Mutating a nanobody against adenosylcobinamide kinase

The target was bacterial adenosylcobinamide kinase: MGFVFVTGGARSGKSELAVRLGRESGSAVTFIATATAGDAEMEERIRGHRSGRPEHWSTVDAPLALLPAIAAVSTHDFLIVDCLTLWVSNLLESGQSAGEIRALAEGTADELARRRGVVVTNEVGLGIVPANELARTFRDVLGAVNSTFAARAERSLLMVAGRTVELKQA

The starting nanobody, numbered sequentially along its chain, was: EVQLVESGGGQVETGGSLRLSCQASGSTSGIDAMAWFRQRPGKEREFVATIMIRTGFATYGSSVKGRFTISRDNAKSTVYLQMNSLKPEDTAVYYCYAHRGTRQSWGQGTQVTVSS

A model of the two together, with the target as the first chain:
């Protein structure tokens, strides 16, 4: 049992890789989306279609309650969680503290580690430090959340331009 | 830090009602979400209902919608599941779940048995 951690920049091919892993799993697949309704509509317009995922897959929208959503899924399913980026943004907007989000990520990553699946996120911290405090907080919190999930993943992959680099534990 | 005490389980006839309670204790301030799951004989655990603690927004599993109501009493750190029009198919161990910041809590489960 275990999950793959997939990180990278925008338009790196992360969602397409996650869909491919789902198709190749040989299992029923549940796709857990953390986008809000408005975010999902905007992302679809920017990217076009929903990464080509099969319509027969289960989809669960969990902008805040990600952990219960994961826990409710059959242990025989392959899980796709897309994505930690929006989940952290949603929690910050809901008034959750940075410390609580980091700790929530620990619990969520532990639950996911008992399952087969893939979690998608964005790499942050390689660019210029943002000018405003909210953006800096988001960058720092998501960076910590990413580290938490990567630490519990069976494999970690960095996507660049549709290609992968496997990351090893330090 | 959060302890969950489930109560209200028992035996009831088809068509009857039961009210489950899940009282959270310990560090209950800031619970984000609570939920009920159940595990029917020979089946995996399944979703029954969830409630967003801050907003009161509730969702239900399709098999219980219209018959079960989840509610909260934030002053008592308690979530309820009102189960009406009970059927033999509702026989299960019912589990409470609370999600709070850094802590997750599960109850021990309470047996509900619906006789024909």
């Amino acid at each position: 049992m275990g999950f793959v951690f997939v990180t990278g920049g925008a338009r790196s091919g992360k969602s397409e890789l996650a869909v491919r892993l789902g198709r190749e799993s040989g299992s029923a697949v549940t796709f857990i989306a953390t986008a809000t309704a408005g975010d999902a509509e905007m992302e679809e317009r920017i990217r076009g279609h929903r990464s080509g995922r099969p319509e027969h897959w289960s989809t669960v929208d969990a902008p805040l309650a990600l952990l219960p959503a994961i826990a409710a899924v059959s242990t025989h399913d392959f899980l796709i969680v897309d994505c930690l980026t929006l989940w952290v943004s949603n929690l910050l907007e809901s008034g959750q503290s940075a410390g609580e989000i980091r700790a929530l990520a620990e619990g969520t990553a532990d639950e996911l580690a008992r399952r087969r699946g893939v979690v998608v996120t964005n790499e942050v911290g390689l660019g210029i430090v943002p000018a405003n405090e909210l953006a800096r907080t988001f960058r720092d919190v998501l960076g910590a959340v990413n580290s938490t999930f990567a630490a519990r993943a069976e494999r970690s992959l960095l996507m660049v331009a549709g290609r992968t680099v496997e990351l090893k534990q330090a | 830090e959060v302890q969950l005490v489930e109560s209200g389980g028992g035996q009831v006839e088809t068509g009857g009602s039961l009210r489950l309670s899940c009282q959270a204790s310990g560090s209950t301030s800031g619970i984000d979400a609570m939920a009920w799951f159940r595990q029917r004989p020979g089946k995996e655990r399944e979703f029954v209902a969830t409630i967003m603690i801050r907003t009161g927004f509730a969702t239900y599993g399709s098999s219980v919608k219209g018959r079960f109501t989840i509610s909260r009493d934030n002053a008592k750190s308690t979530v309820y599941l009102q189960m009406n029009s009970l059927k033999p198919e509702d026989t299960a161990v019912y589990y409470c779940y609370a999600h709070r910041g850094t802590r997750q809590s599960w109850g021990q489960g309470t047996q509900v048995t619906v006789s024909s």

All structures and binding effects described here were predicted by computation, and none was measured.

We began with D32I in CDR1, and predicted affinity increased greatly. The starting nanobody had no reliable placement on the target, whereas I32 settled against target L104 and E100. Removing a negative charge near that glutamate, while offering the leucine a hydrophobic partner, probably helped. This became our template.

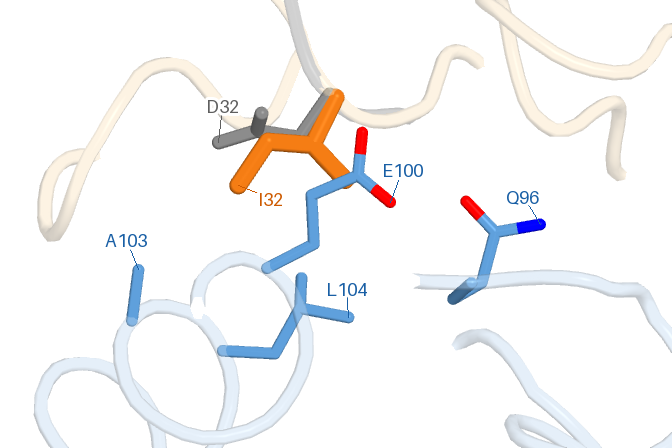
D32I near target E100 and L104, with the old binder laid onto the new pose, the old side chain gray, the new one orange and target residues blue. In every panel, a dashed line is a polar contact in that particular model; the text counts only contacts that most of the models share.

The next round tried Q104I in CDR3, and the modelled interaction got weaker. Glutamine had rested against target L67 and hydrogen-bonded to target E111. Isoleucine kept the leucine contact but could not make that bond, a likely cost. We kept the template.

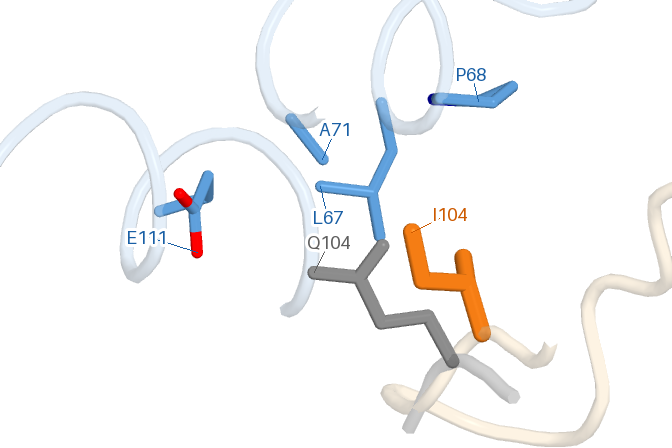
Q104I with target L67 and E111.

With M52S in CDR2, predicted affinity decreased sharply. Methionine had lain against target L64 and Q96, and with serine the nanobody could no longer be placed reliably. A small polar side chain presumably left that surface uncovered. M52 stayed.

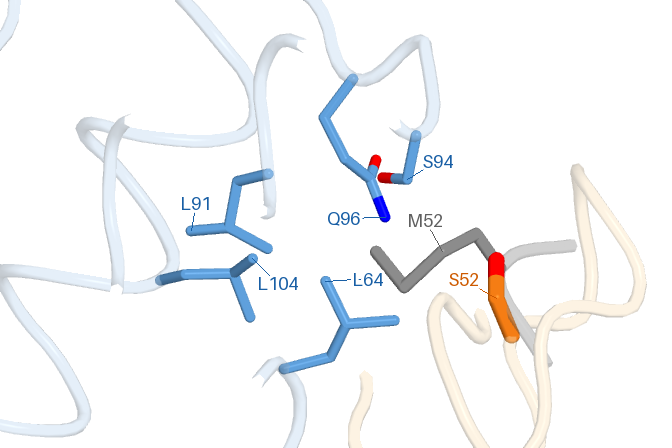
M52S with target L64, L91 and Q96.

I32Q/R54K/H99Q, spanning all three CDRs, was far inferior by the score. In the template, I32 met target E100 and L104, and H99 met target L67 and L104. R54 formed a salt bridge with target E100 and a hydrogen bond to the target's G95 backbone. The variant had no dependable pose and was dropped, with no single mutation identifiable as the cause.

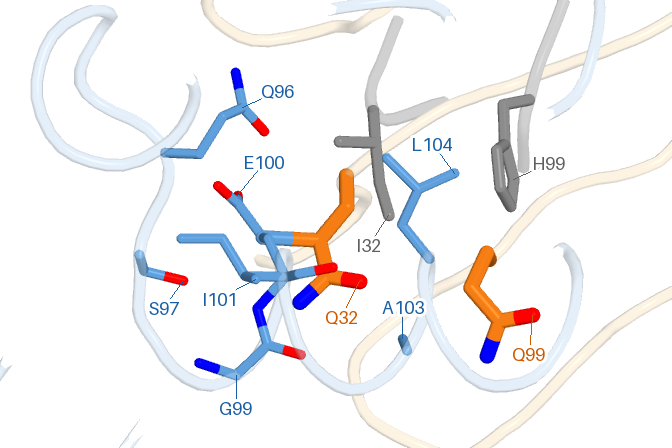
I32Q and H99Q near target E100, A103 and L104.

For F57G in CDR2, the modelled interaction got weaker. The ring had covered target L64 and S94, while glycine only grazed L64, and binder Q104 also lost target L67. Removing the side chain entirely seemed to give up useful surface, so the template stood.

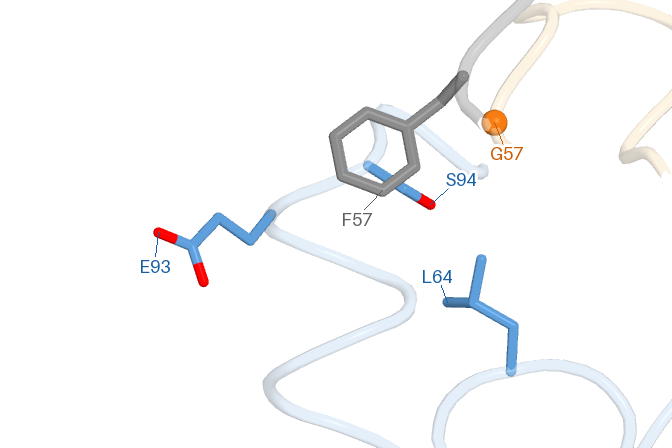
F57G with target L64 and S94.

Then came A33I/M52F/F57V, in CDR1 and CDR2, and predicted affinity increased. I33 reached target L104, where alanine had made no lasting contact. F52 kept methionine's partners, target L64 and Q96, and added L91, while V57 touched the target more lightly than phenylalanine had.

Elsewhere, framework F37 and F47 gained target A71 and P68 respectively, while binder R45, T55 and Y97 lost target A72, G95 and P68. Better hydrophobic coverage was a plausible explanation, though the credit belonged to the set. All three mutations entered the template.

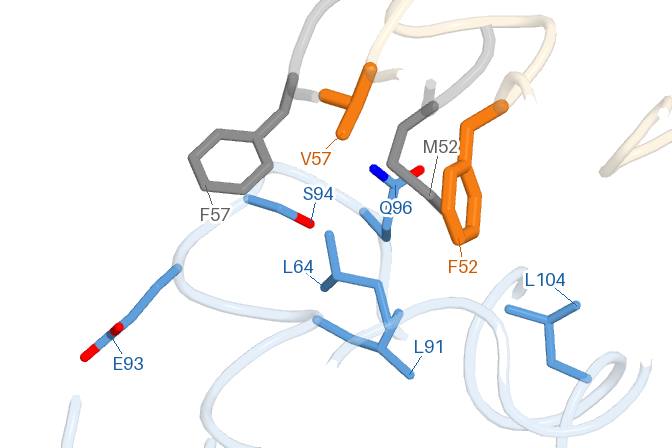
M52F and F57V with target L64, L91, S94 and Q96.

F52H made the modelled interaction much weaker. Phenylalanine had sat among target L64, L91 and Q96, and histidine left no trustworthy pose. A ring alone was evidently insufficient, probably because polar imidazole suits those leucines poorly. We retained F52.

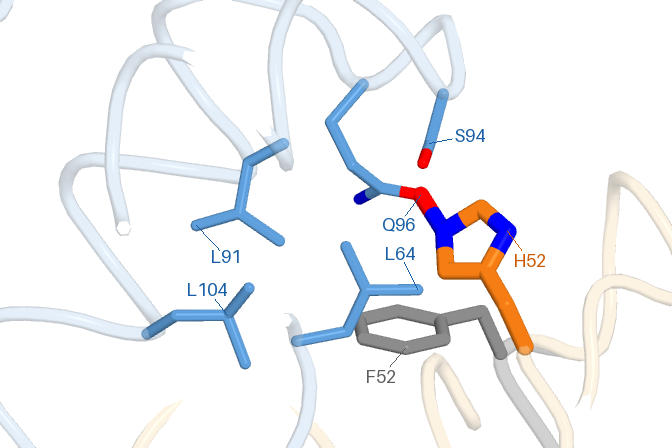
F52H with target L64, L91 and Q96.

The CDR3 pair H99F/Q104I was superior by the score. F99 kept histidine's contacts with target L67 and L104 and extended along the helix to A103 and G107, whose minimal side chains leave room for a ring. Binder I104 again held target L67 without the bond to E111. Binder I33 shifted from target L104 to P68, Y97 regained P68, and framework W106 met target A71.

Q104I alone had been unfavorable, but on an earlier template, so the two contributions could not be separated. Both mutations were carried forward.

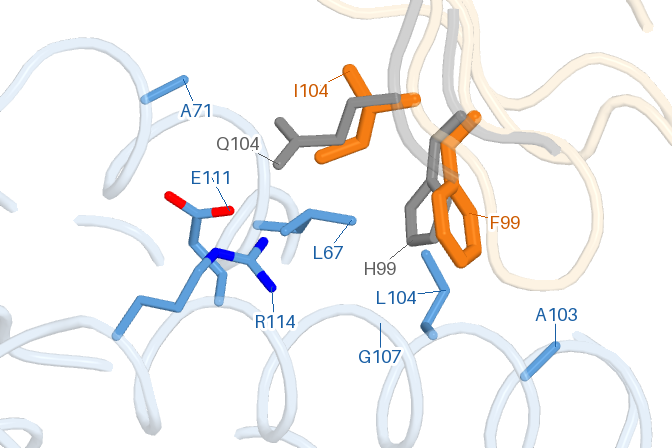
H99F and Q104I with target L67, A103, L104, G107 and E111.

After Y97E in CDR3, predicted affinity decreased steeply. Tyrosine had leaned on target P68, while glutamate found no stable partner. Binder W106 lost target A71, although I33 regained target L104. A charged group seemed a poor substitute for a ring beside this nonpolar helix surface, and Y97 remained.

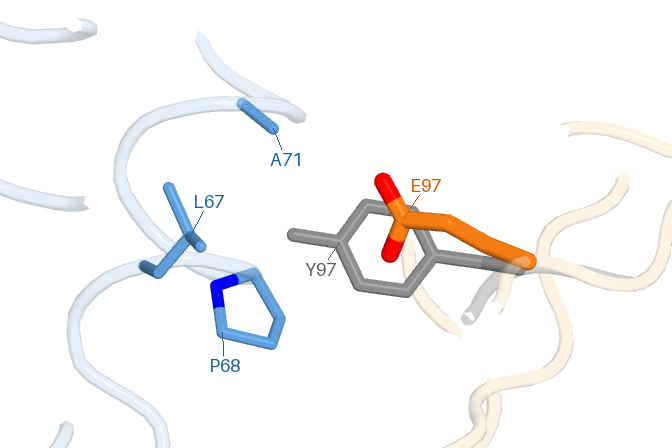
Y97E with target L67, P68 and A71.

T55Y/T59L in CDR2 proved far inferior by the score. T55 had nestled against target Q96 and hydrogen-bonded to it, and T59 had touched target L64. With both enlarged, the nanobody had no convincing placement. Crowding or the loss of that bond could have been responsible, and we kept neither mutation.

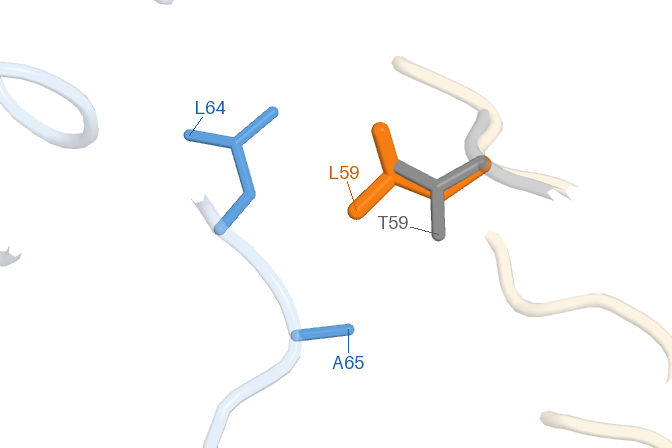
T59L near target L64 and A65, with the variant laid onto the earlier design's pose.

T59E/G101S/T102D, in CDR2 and CDR3, left predicted affinity essentially unchanged. E59 went beyond threonine's contact with target L64, reaching A62 and A65 and hydrogen-bonding to the L64 and A65 backbone. Binder F47 also gained A65. Binder S101 brushed target A103 as glycine had, and D102 lost threonine's faint contact with target E106. The added contacts brought no net benefit, so the template stayed.

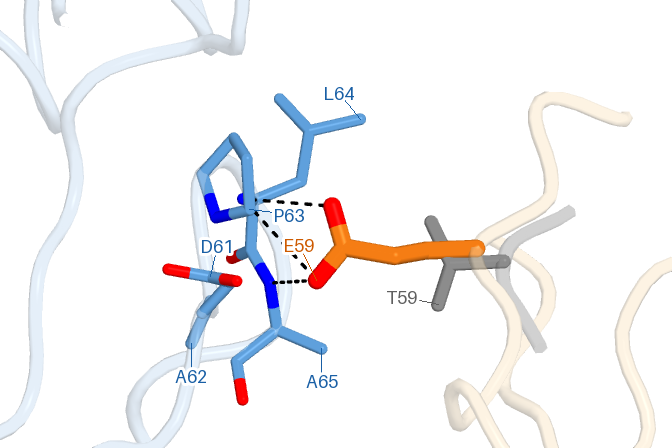
T59E with target A62, L64 and A65.

With I32L/I33N/Y97F, in CDR1 and CDR3, the modelled interaction got much weaker. L32 preserved the contacts with target E100 and L104, and F97 kept target P68 and added L67. N33 only skimmed target P68 and L104, where isoleucine had sat firmly on P68, and binder T55 lost close contact with target Q96. A polar amide facing nonpolar residues was one suspect, but it was not isolated. We discarded the set.

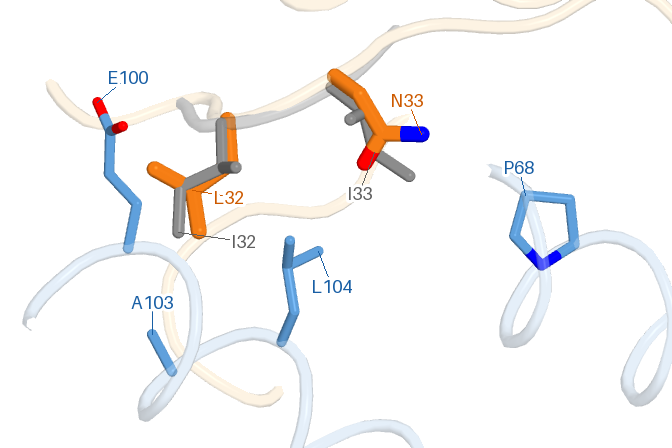
I32L and I33N with target P68, E100 and L104.

F99Y in CDR3 was about equal by the score. Tyrosine retained target L67, A103, L104 and G107 and added hydrogen bonds to the A103 and G107 backbone, while binder I33 picked up target L104. The new bonds may only have repaid the cost of taking a hydroxyl out of water. F99 stayed.

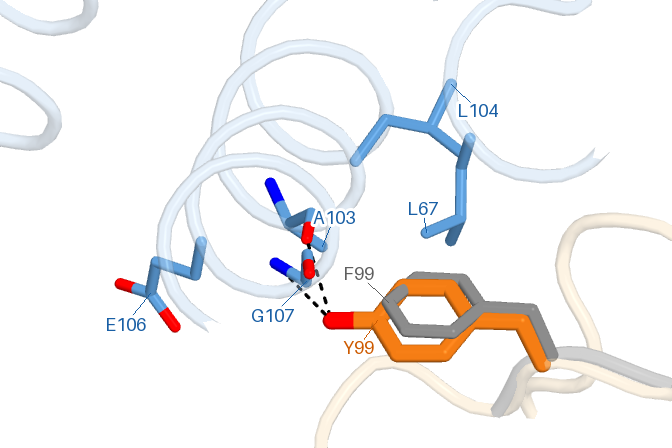
F99Y with target L67, A103, L104 and G107.

Predicted affinity decreased with T50I/R54Y/Y97W, in CDR2 and CDR3. I50 added target P68 to threonine's contact with A65, and W97 added target L67 to tyrosine's P68. Binder I33 and F47 also gained contacts, while W106 lost target A71. Y54 merely grazed target E100, giving up arginine's salt bridge and its bond to the target's G95 backbone. Those losses may have outweighed the extra hydrophobic contact, and the template stood.

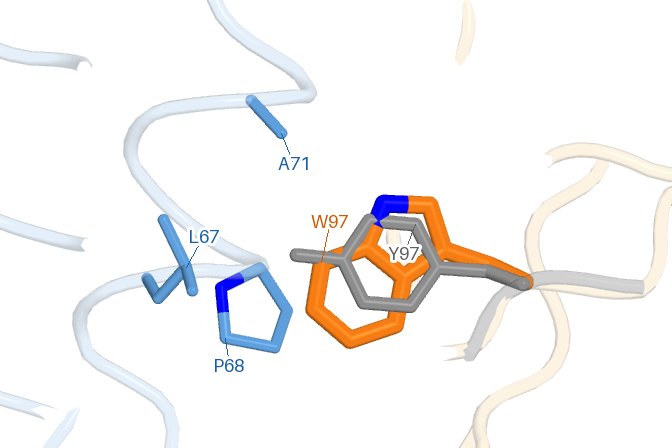
Y97W with target L67, P68 and A71.

F52L/I104R, in CDR2 and CDR3, was far inferior by the score. L52 kept target L64 and Q96 but no longer reached L91. Binder R104 exchanged target L67 for a salt bridge with target E111 and a hydrogen bond to the G107 backbone, but it also approached the target's positively charged R114. Binder T55 and W106 lost contacts too, while I33 gained one. Reduced hydrophobic coverage and charge repulsion were both possible causes, and neither mutation was kept.

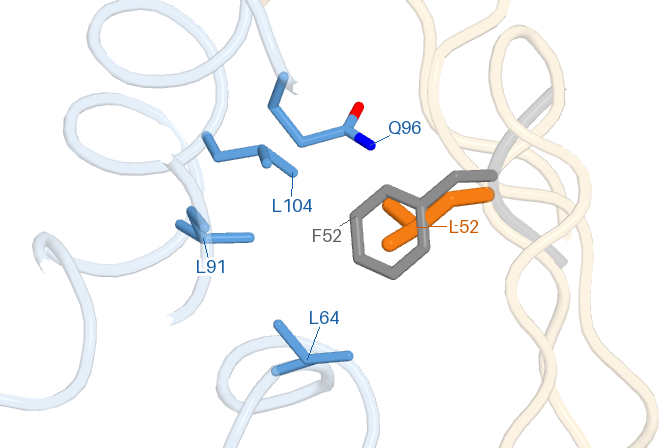
F52L with target L64, L91 and Q96.

For I32L/G101H, in CDR1 and CDR3, the modelled interaction held roughly steady. Leucine matched isoleucine at target E100 and L104, while binder H101 lost glycine's light touch on target A103. Binder I33 gained target L104, and Y97 lost target P68. Leucine thus seemed tolerated at 32, suggesting that the earlier I32L/I33N/Y97F loss arose from its other mutations. The template was unchanged.

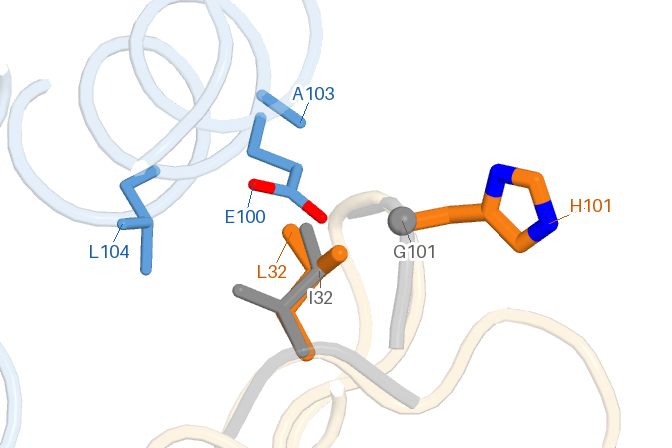
I32L and G101H near target E100, A103 and L104.

The best design overall carried D32I/A33I/M52F/F57V/H99F/Q104I, with a confidently modelled interface and far higher predicted affinity than the start.

Its sequence was: EVQLVESGGGQVETGGSLRLSCQASGSTSGIIIMAWFRQRPGKEREFVATIFIRTGVATYGSSVKGRFTISRDNAKSTVYLQMNSLKPEDTAVYYCYAFRGTRISWGQGTQVTVSS

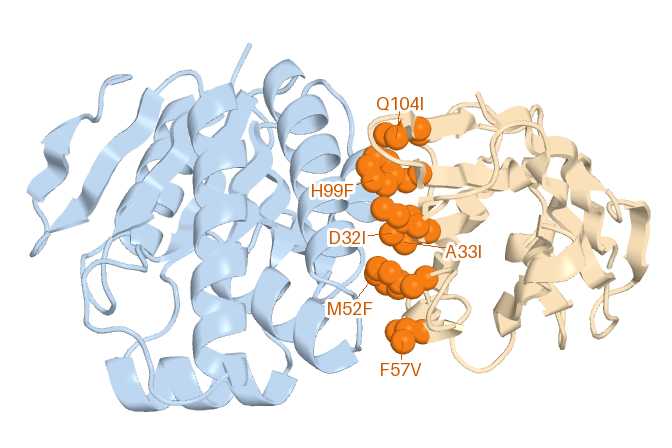
The whole final complex, with the target pale blue, the binder pale orange and side chains that differ from the start as orange spheres.

So what did this target want? The predictions favored hydrophobic coverage of its helices and the neighboring L64 loop. On the binder, that meant isoleucine or leucine at 32 against target L104, phenylalanine at 52 against target L64 and L91, and phenylalanine or tyrosine at 99 against target L67 and the A103 to G107 stretch. Binder I33, Y97 and framework F37, F47 and W106 covered the helix from target P68 to A72, with binder I104 beside target L67.

The favored design also kept polar partners in CDR2, with R54 for target E100 and the G95 backbone, and T55 for target Q96, although neither was tested alone. Binder positions 59, 101 and 102 appeared more forgiving. The predictions argued against aspartate at binder position 32, small or polar side chains at 52, glycine at 57 and glutamate at 97. Extra hydrogen bonds did not by themselves raise predicted affinity.